# Designing a minibinder for UPF0301 protein M23134_01239

The target is UPF0301 protein M23134_01239, from Bacteroidota.

Target sequence: MSKQSVKKGDLLIAEPFLGDRNFERSVVLLCEHNDKGSFGFVLNQKANVSLKDVLEEDILEDVPLFVGGPVQQDTLHFIHRTPDLFDNTVEIAKGIFWGGDYEQLKAYLRVGKLQEQDIRFFLGYSGWGEEQLDQELGQNSWVVSASDAKFIFDTEPDQFWRGVLRRMGGKYKVMSHYPTDPRLN

Starting binder sequence: GLKELIEEYIELQQQRVEYAIAGDSEGMDEAYEKSLDVLNEIREENPEIAQKVLSKVLSAMQQLEMVALGYDAEPFKKEFDDAIEYIQSLADEQ

Predicted complex (target, then binder):
């Protein structure tokens, strides 16, 4: 029996048909995983509000917001593939960066320097305490895949779950064709 | 009044940061939830001030979870302290 392991930058893909008919087909980018816990962002849940709706800044072009998870939803986060634009950014996987200098972000938003497909914004995050994620992996609640920057930034949110499973091939490609739960659509 | 509510909100944000430094996620969640209640009271008194406060917290707290996971808090605390100074200035105008 193999045990799944995870690392910073991996994708967690929600297993289909797990118990509750209200399950969503979520994909989480794991931004940190250490002995104190883990956190990440759900990549494919759009929020009901946009970035312009929540920021006081006079931003030139509005952009969609995503719900990164239920924890601390009064915190704004972003991932991107433009490391040359930001000081103090953290590479979480090859070509995928988290955060950066917020004053630079505000300046870029004000003048419309950022391309929408190069950056994604989240309210809140998904969090796991010590050993909690390891326990969920042991229960087969998640499929684990390496992340890919082009896939993450170039794939429409509603195609994410199926798309990542197709990229993995084998039994996961078969799984990607499973019908959507009618109650979740 | 409104000044006291804003100052209570500031205190709760400072508690969240102390809990994050301690790695106490339950404390972080409790302070967060209490701060939402206070923010709603601020909004009832002055919606414009509530929006300014929320917008500032949205940006200043982005590194909070990394601090809770053991990352160096110093860069975060500088940005947080600046945000608190701004929010305190709103309270002082009341």
């Amino acid at each position: 029996m193999s045990k799944q392991s995870v690392k910073k930058g991996d994708l967690l893909i929600a297993e289909p048909f797990l118990g509750d008919r209200n399950f969503e087909r979520s994909v989480v980018l794991l931004c940190e995983h250490n002995d104190k816990g883990s956190f990440g962002f759900v990549l494919n849940q759009k929020a009901n509000v946009s970035l312009k709706d929540v920021l006081e800044e006079d931003i030139l072009e509005d952009v969609p917001l995503f719900v990164g998870g239920p924890v601390q939803q009064d915190t704004l986060h972003f991932i991107h593939r433009t490391p040359d634009l930001f000081d103090n950014t953290v590479e979480i996987a090859k070509g995928i960066f988290w955060g950066g200098d917020y004053e630079q972000l505000k300046a870029y938003l004000r003048v419309g320097k950022l391309q929408e497909q190069d950056i994604r914004f989240f309210l809140g995050y998904s969090g796991w305490g010590e050993e909690q994620l390891d326990q969920e992996l042991g229960q087969n609640s998640w499929v684990v895949s390496a992340s890919d920057a082009k896939f993450i930034f170039d794939t429409e949110p509603d195609q994410f779950w199926r798309g990542v499973l197709r990229r993995m091939g084998g039994k996961y490609k078969v799984m990607s064709h499973y019908p959507t739960d009618p109650r979740l659509n | 009044g409104l000044k006291e509510l804003i100052e209570e909100y500031i205190e709760l944000q400072q508690q969240r940061v102390e809990y994050a430094i301690a790695g106490d996620s339950e404390g972080m969640d409790e302070a967060y939830e209490k701060s939402l209640d206070v923010l709603n009271e601020i909004r009832e008194e002055n919606p414009e001030i509530a929006q300014k406060v929320l917008s500032k917290v949205l940006s200043a707290m982005q590194q909070l979870e990394m601090v809770a996971l053991g990352y160096d808090a110093e860069p975060f605390k500088k940005e947080f302290d600046d945000a608190i100074e701004y929010i305190q200035s709103l309270a002082d105008e009341q």

All structures and binding outcomes here are computed predictions rather than laboratory measurements.

## 1. S to N at position 55

The starting binder is the current lead, and its S55, in helix 3, hydrogen-bonds to the backbone of target E56. With N here, how does binding compare?

It is predicted to be comparable, so S stays. N55 only brushes target V54, L55 and Y102, suggesting that the original bond contributes little.

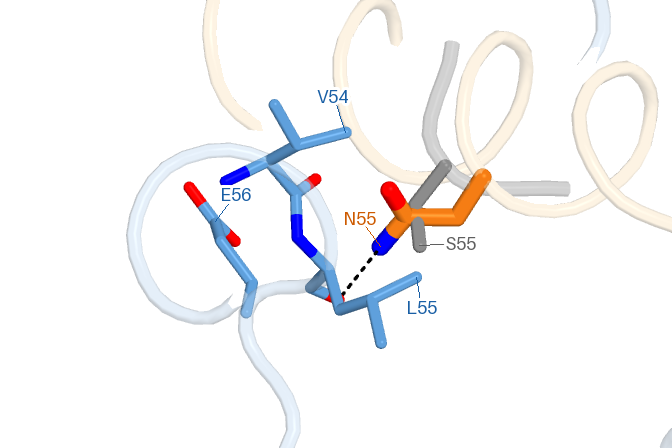
S to N at position 55 near target V54, L55 and E56, with the old side chain gray, the new orange and target residues blue. Dashes in these pictures mark polar contacts in a single prediction; some don't hold up in repeat predictions, and the text doesn't count them.

## 2. G to E at position 70

The binder's loop residue G70 grazes target K36. Does E improve binding?

No, the prediction is a large regression. E70 packs against K36, but binder L69 loses contact with target S38. The loop may need glycine's flexibility more than a complementary charge.

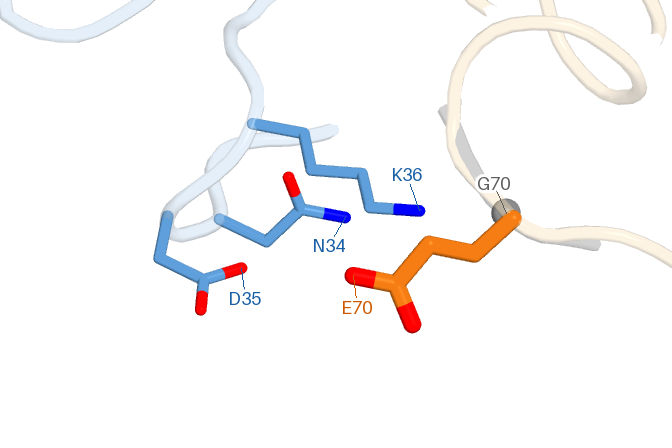
G to E at position 70, with target N34, D35 and K36.

## 3. Y to N at position 32

Y32, in binder helix 2, rests against target Q72 and D74. Is N a gain, a loss or a wash?

A predicted loss. N32 still touches Q72 and hydrogen-bonds to D74, which binder L36 now contacts too. However, binder L58 loses its backbone bond to target L76, so the ring may help seat the wider interface.

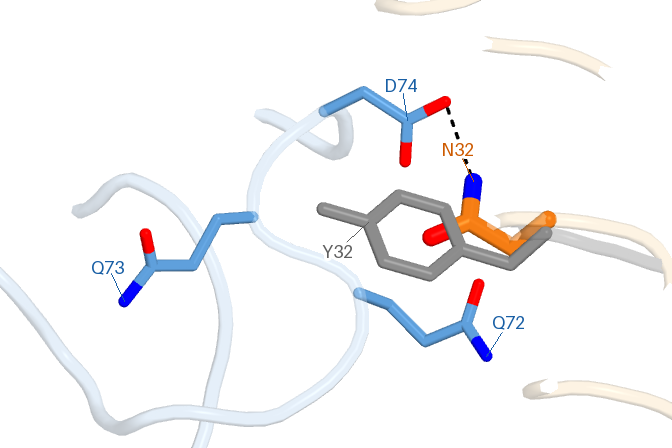
Y to N at position 32, with target Q72, Q73 and D74.

## 4. M to R at position 61

M61, in binder helix 3, lightly touches target T75. Does a design with R at least match the current lead?

No, its predicted binding falls short. R61 packs against T75, but the backbone bond between binder L58 and target L76 disappears. The long, charged side chain may shift the helix.

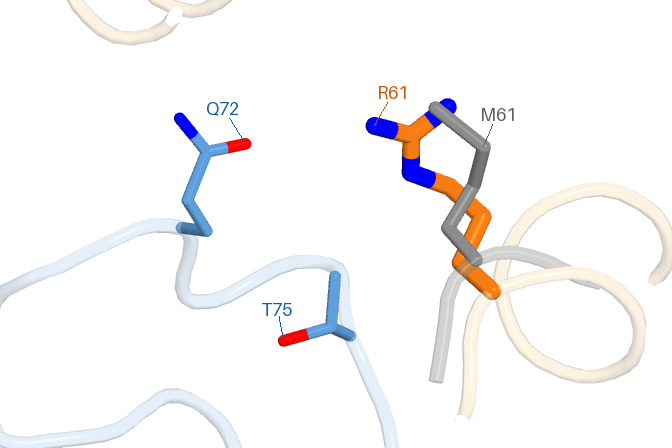
M to R at position 61, with target Q72 and T75.

## 5. V to N at position 57

V57, in binder helix 3, just reaches target D74. If we substitute N, do we lose affinity?

No, predicted affinity holds without improving, so V stays. N57 hydrogen-bonds to D74, perhaps only repaying the cost of displacing water from the polar groups.

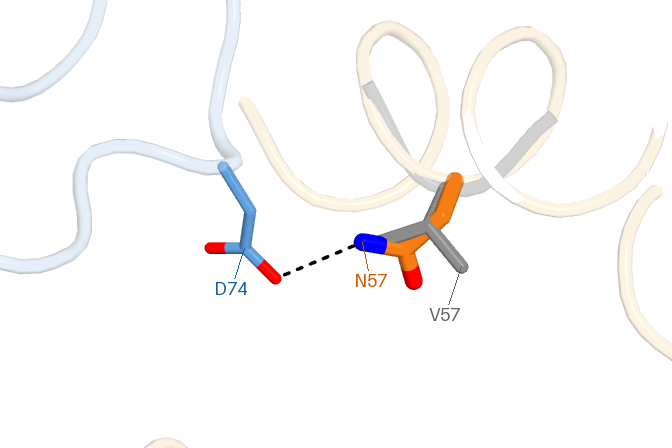
V to N at position 57, with target D74.

## 6. M to W at position 66

M66, in binder helix 3, lies against target F39 and W98. Does binding rise with W?

Yes, predicted binding rises, and this design becomes the current lead. W66 keeps those partners and adds target C31, E32 and I92. Binder Q62 also gains contact with W98 and a hydrogen bond to the backbone of target L76. The broad indole probably fills this largely hydrophobic patch better.

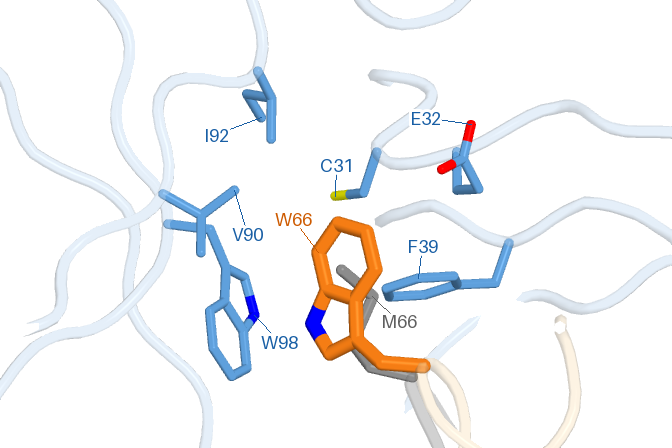
M to W at position 66, with target C31, E32, F39, I92 and W98.

## 7. W to Y at position 66

Binder W66 now contacts target C31, E32, F39, I92 and W98. How does a design with Y compare?

It is predicted to bind worse. Y66 reaches target V90 but loses C31 and I92, and binder Q62 gives up its new contacts. Size and shape seem to matter beyond aromatic character.

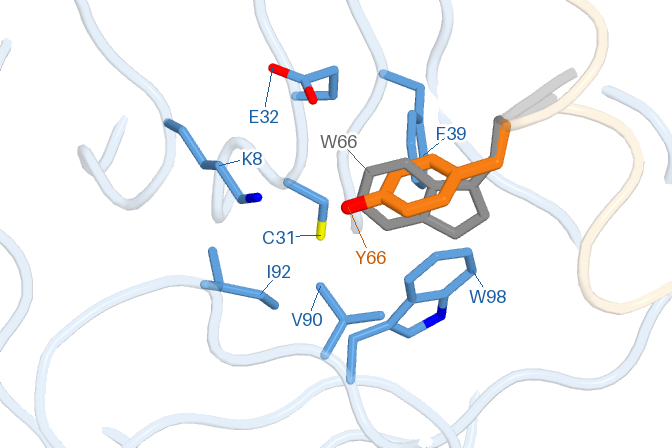
W to Y at position 66, with target C31, F39, V90, I92 and W98.

## 8. E to W at position 65

E65, in binder helix 3, touches target F39 and Y125 and hydrogen-bonds to the latter. Is W an improvement?

No, it is a predicted regression. W65 keeps the packing, adds target G127 and trades the Y125 bond for one to the backbone of target S38. Despite the added contact, tryptophan may be too bulky here.

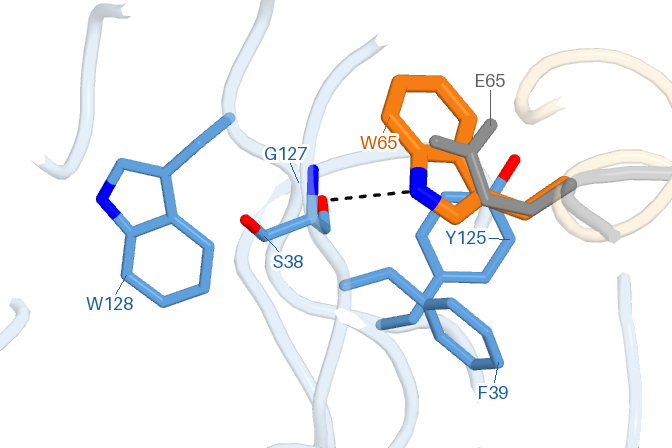
E to W at position 65, with target S38, F39, Y125 and G127.

## 9. R to Q at position 16

R16, in binder helix 1, hydrogen-bonds to target Q72 and forms a salt bridge with target D74. Is Q a gain, a loss or a wash?

A large predicted loss, with no reliable binding geometry. Shorter and neutral, glutamine cannot make the salt bridge, which probably anchors the binder.

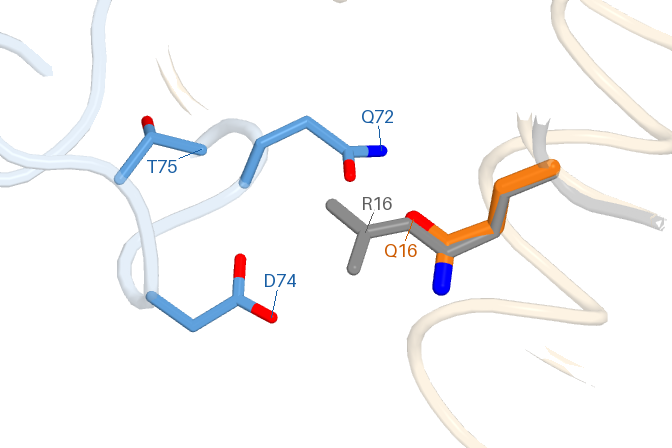
R to Q at position 16, overlaid on the current lead's pose, with target Q72, D74 and T75.

## 10. Q to L at position 62

Q62, in binder helix 3, hydrogen-bonds to the backbone of target L76 and touches target W98. Does a design with L at least equal the current lead?

No, it is predicted to fall far short, and its placement is uncertain. Leucine's side chain cannot hydrogen-bond, which may leave a target backbone group without a partner.

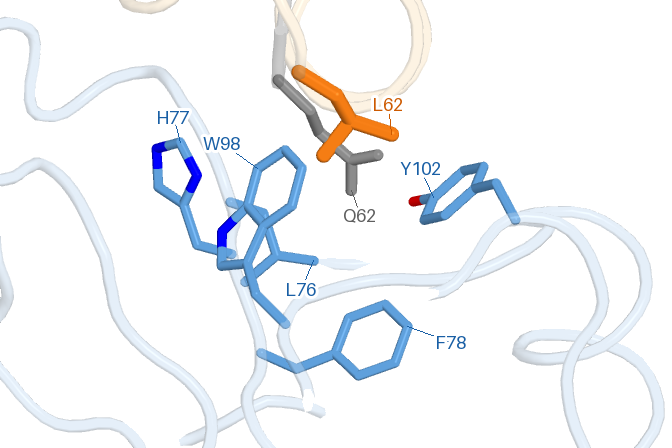
Q to L at position 62, with target L76, H77 and W98.

## 11. S to N at position 55

In the current lead, which carries W66, binder S55 only grazes target E56. If we substitute N now, do we lose affinity?

No, we gain predicted affinity, and N55 joins the current lead. It packs against and hydrogen-bonds to E56. Binder D29 gains contact with target V71, while binder Q63 leaves target W98. This edit is neutral in design 1, so its value appears to depend on W66, perhaps through how the helix sits.

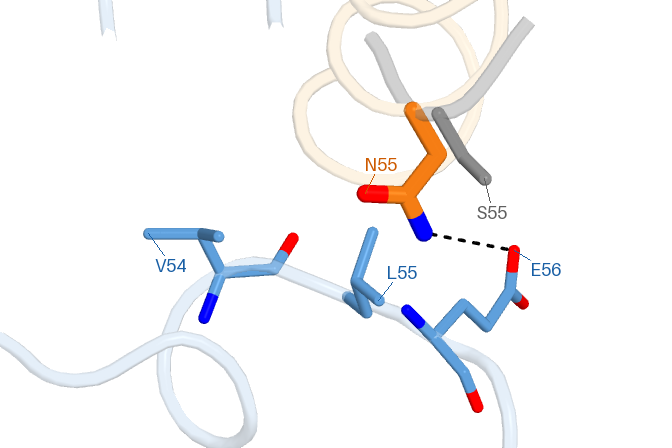
S to N at position 55, with target V54, L55 and E56.

## 12. R to Y at position 16

Binder R16 still bonds to target Q72 and pairs with target D74. Does binding rise with Y?

No, predicted binding falls steeply, and no dependable arrangement emerges. An aromatic ring apparently cannot replace arginine's charge and flexible reach.

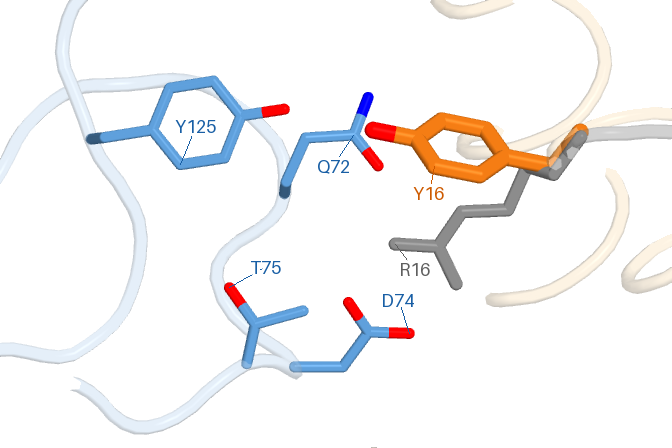
R to Y at position 16, overlaid on the current lead's pose, with target Q72, D74, T75 and Y125.

## 13. G to W at position 70

Binder G70 makes only glancing contact with target K36. How does a design with W compare?

It is predicted to bind far worse and cannot be placed with confidence. Since E also fares poorly, the loop may need glycine's small size or backbone freedom.

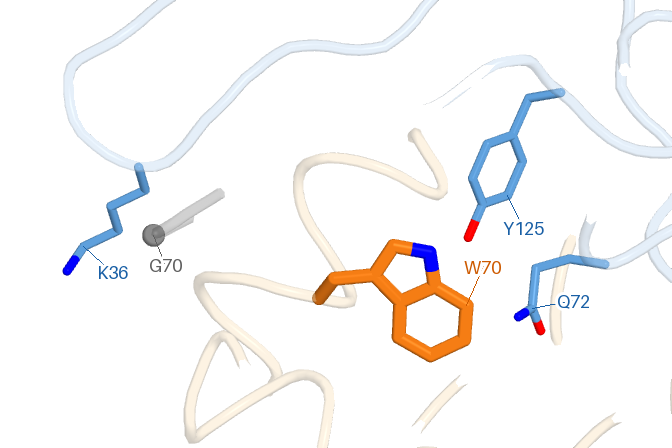
G to W at position 70, overlaid on the current lead's pose, with target K36, Q72 and Y125.

## 14. Y to H at position 32

Binder Y32 now lies against target Q72, Q73 and D74 and hydrogen-bonds to the Q73 backbone. Is H an improvement?

No, it is a large predicted regression. H32 touches Q72 and bonds to D74 but loses Q73. Binder D29 loses target V71 and its Q72 bond, and binder V57 leaves D74, though binder Q63 regains target W98. Like N, H may be too small to support this target loop.

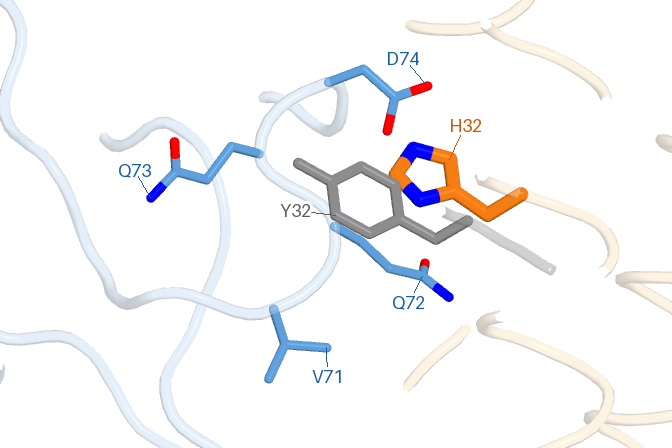
Y to H at position 32, with target V71, Q72, Q73 and D74.

## 15. S to W at position 59

S59, in binder helix 3, sits against target Y102. Is W a gain, a loss or a wash?

A predicted wash, so S stays. W59 keeps Y102 and adds target L55, L76, L105 and K106. The contacts do not explain the lack of benefit.

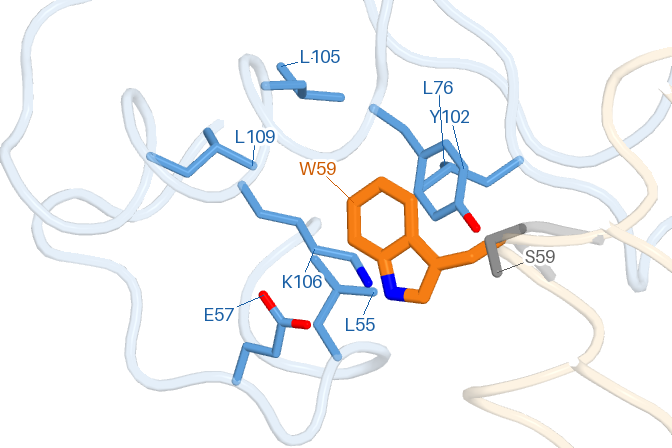
S to W at position 59, with target L55, L76, Y102, L105 and K106.

## 16. R to Q at position 16

Binder R16 retains its bond to target Q72 and salt bridge with target D74. With binder N55 present, does Q at least match the current lead?

No, predicted binding falls far short, again without a trustworthy placement. N55 apparently cannot compensate for the missing charge pair.

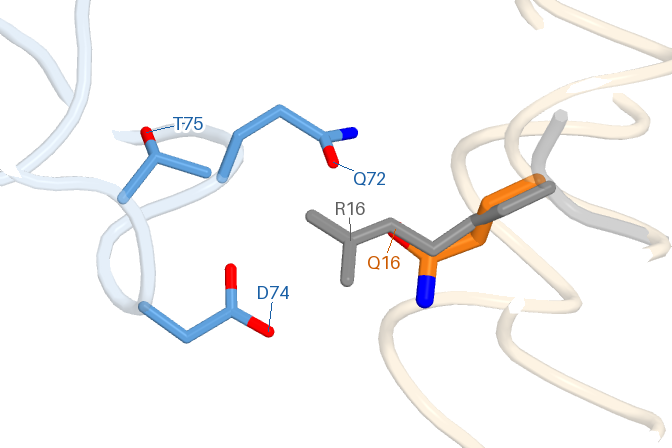
R to Q at position 16, overlaid on the current lead's pose, with target Q72, D74 and T75.

## 17. E to P at position 65

Binder E65 still touches target F39 and Y125, hydrogen-bonding to Y125. If we substitute P, do we lose affinity?

No, predicted affinity increases, and P65 joins the current lead. It loses the bond but packs against target F39, H77 and Y125. Binder M28 and L64 now meet target Q72, and binder M61 meets target T75, while binder D29 leaves target V71. Proline often disrupts helices, but here its compact ring may allow a closer fit than E or W.

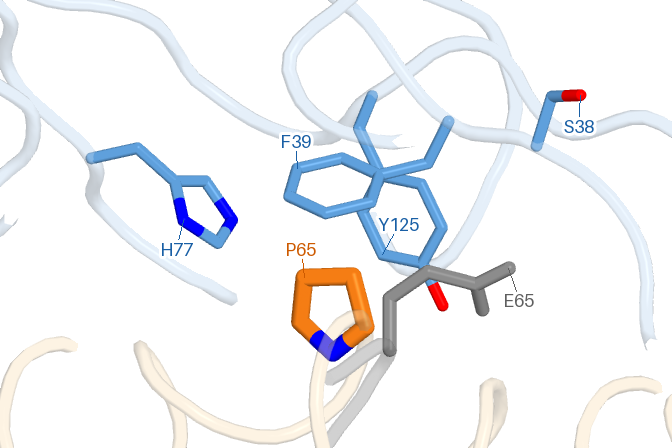
E to P at position 65, with target S38, F39, H77 and Y125.

## 18. Q to W at position 51

Q51, in binder helix 3, hydrogen-bonds to the backbone of target V54. Does binding rise with W?

No, predicted binding stays flat, so Q remains. W51 lies against target V54, L55 and E56, while binder N55 gains bonds to the V54 and E56 backbones. These may simply offset the lost bond.

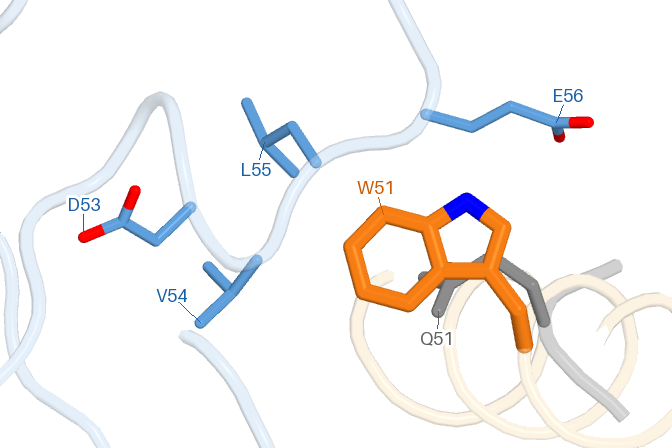
Q to W at position 51, with target D53, V54, L55 and E56.

## What the target wants

The best design carries M to W at position 66, S to N at position 55 and E to P at position 65. It is predicted to bind far better than the start, with a confidently modelled interface.

Final binder sequence: GLKELIEEYIELQQQRVEYAIAGDSEGMDEAYEKSLDVLNEIREENPEIAQKVLNKVLSAMQQLPWVALGYDAEPFKKEFDDAIEYIQSLADEQ

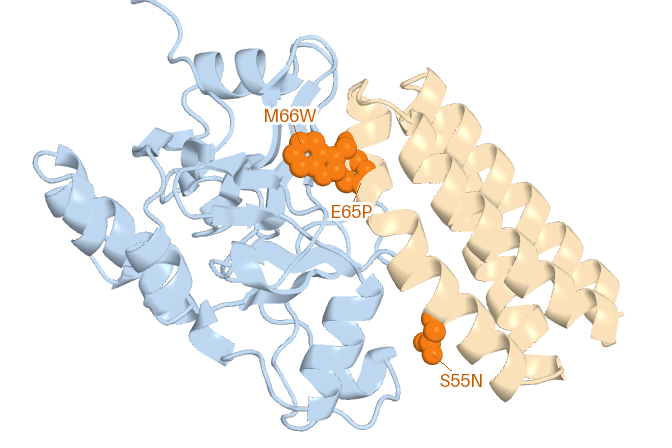
The final complex, with the target pale blue, the binder pale orange and side chains that differ from the start as orange spheres.

Against the target's Q72 to D74 loop, the predictions favor a positively charged R at binder position 16 and the large, hydrogen-bonding ring of Y at 32. Around target F39, they favor a broad W at binder position 66 beside a compact P at 65. The binder also does best with polar Q at 62, G at 70 and, once W66 is present, N at 55, although the final model shows no clear N55 contact.

The predictions argue against removing the binder's charge at 16, shrinking 32, putting R at 61 or L at 62, and adding bulk at 65 or 70. Extra contacts alone, as at binder positions 51, 57 and 59, bring no predicted gain.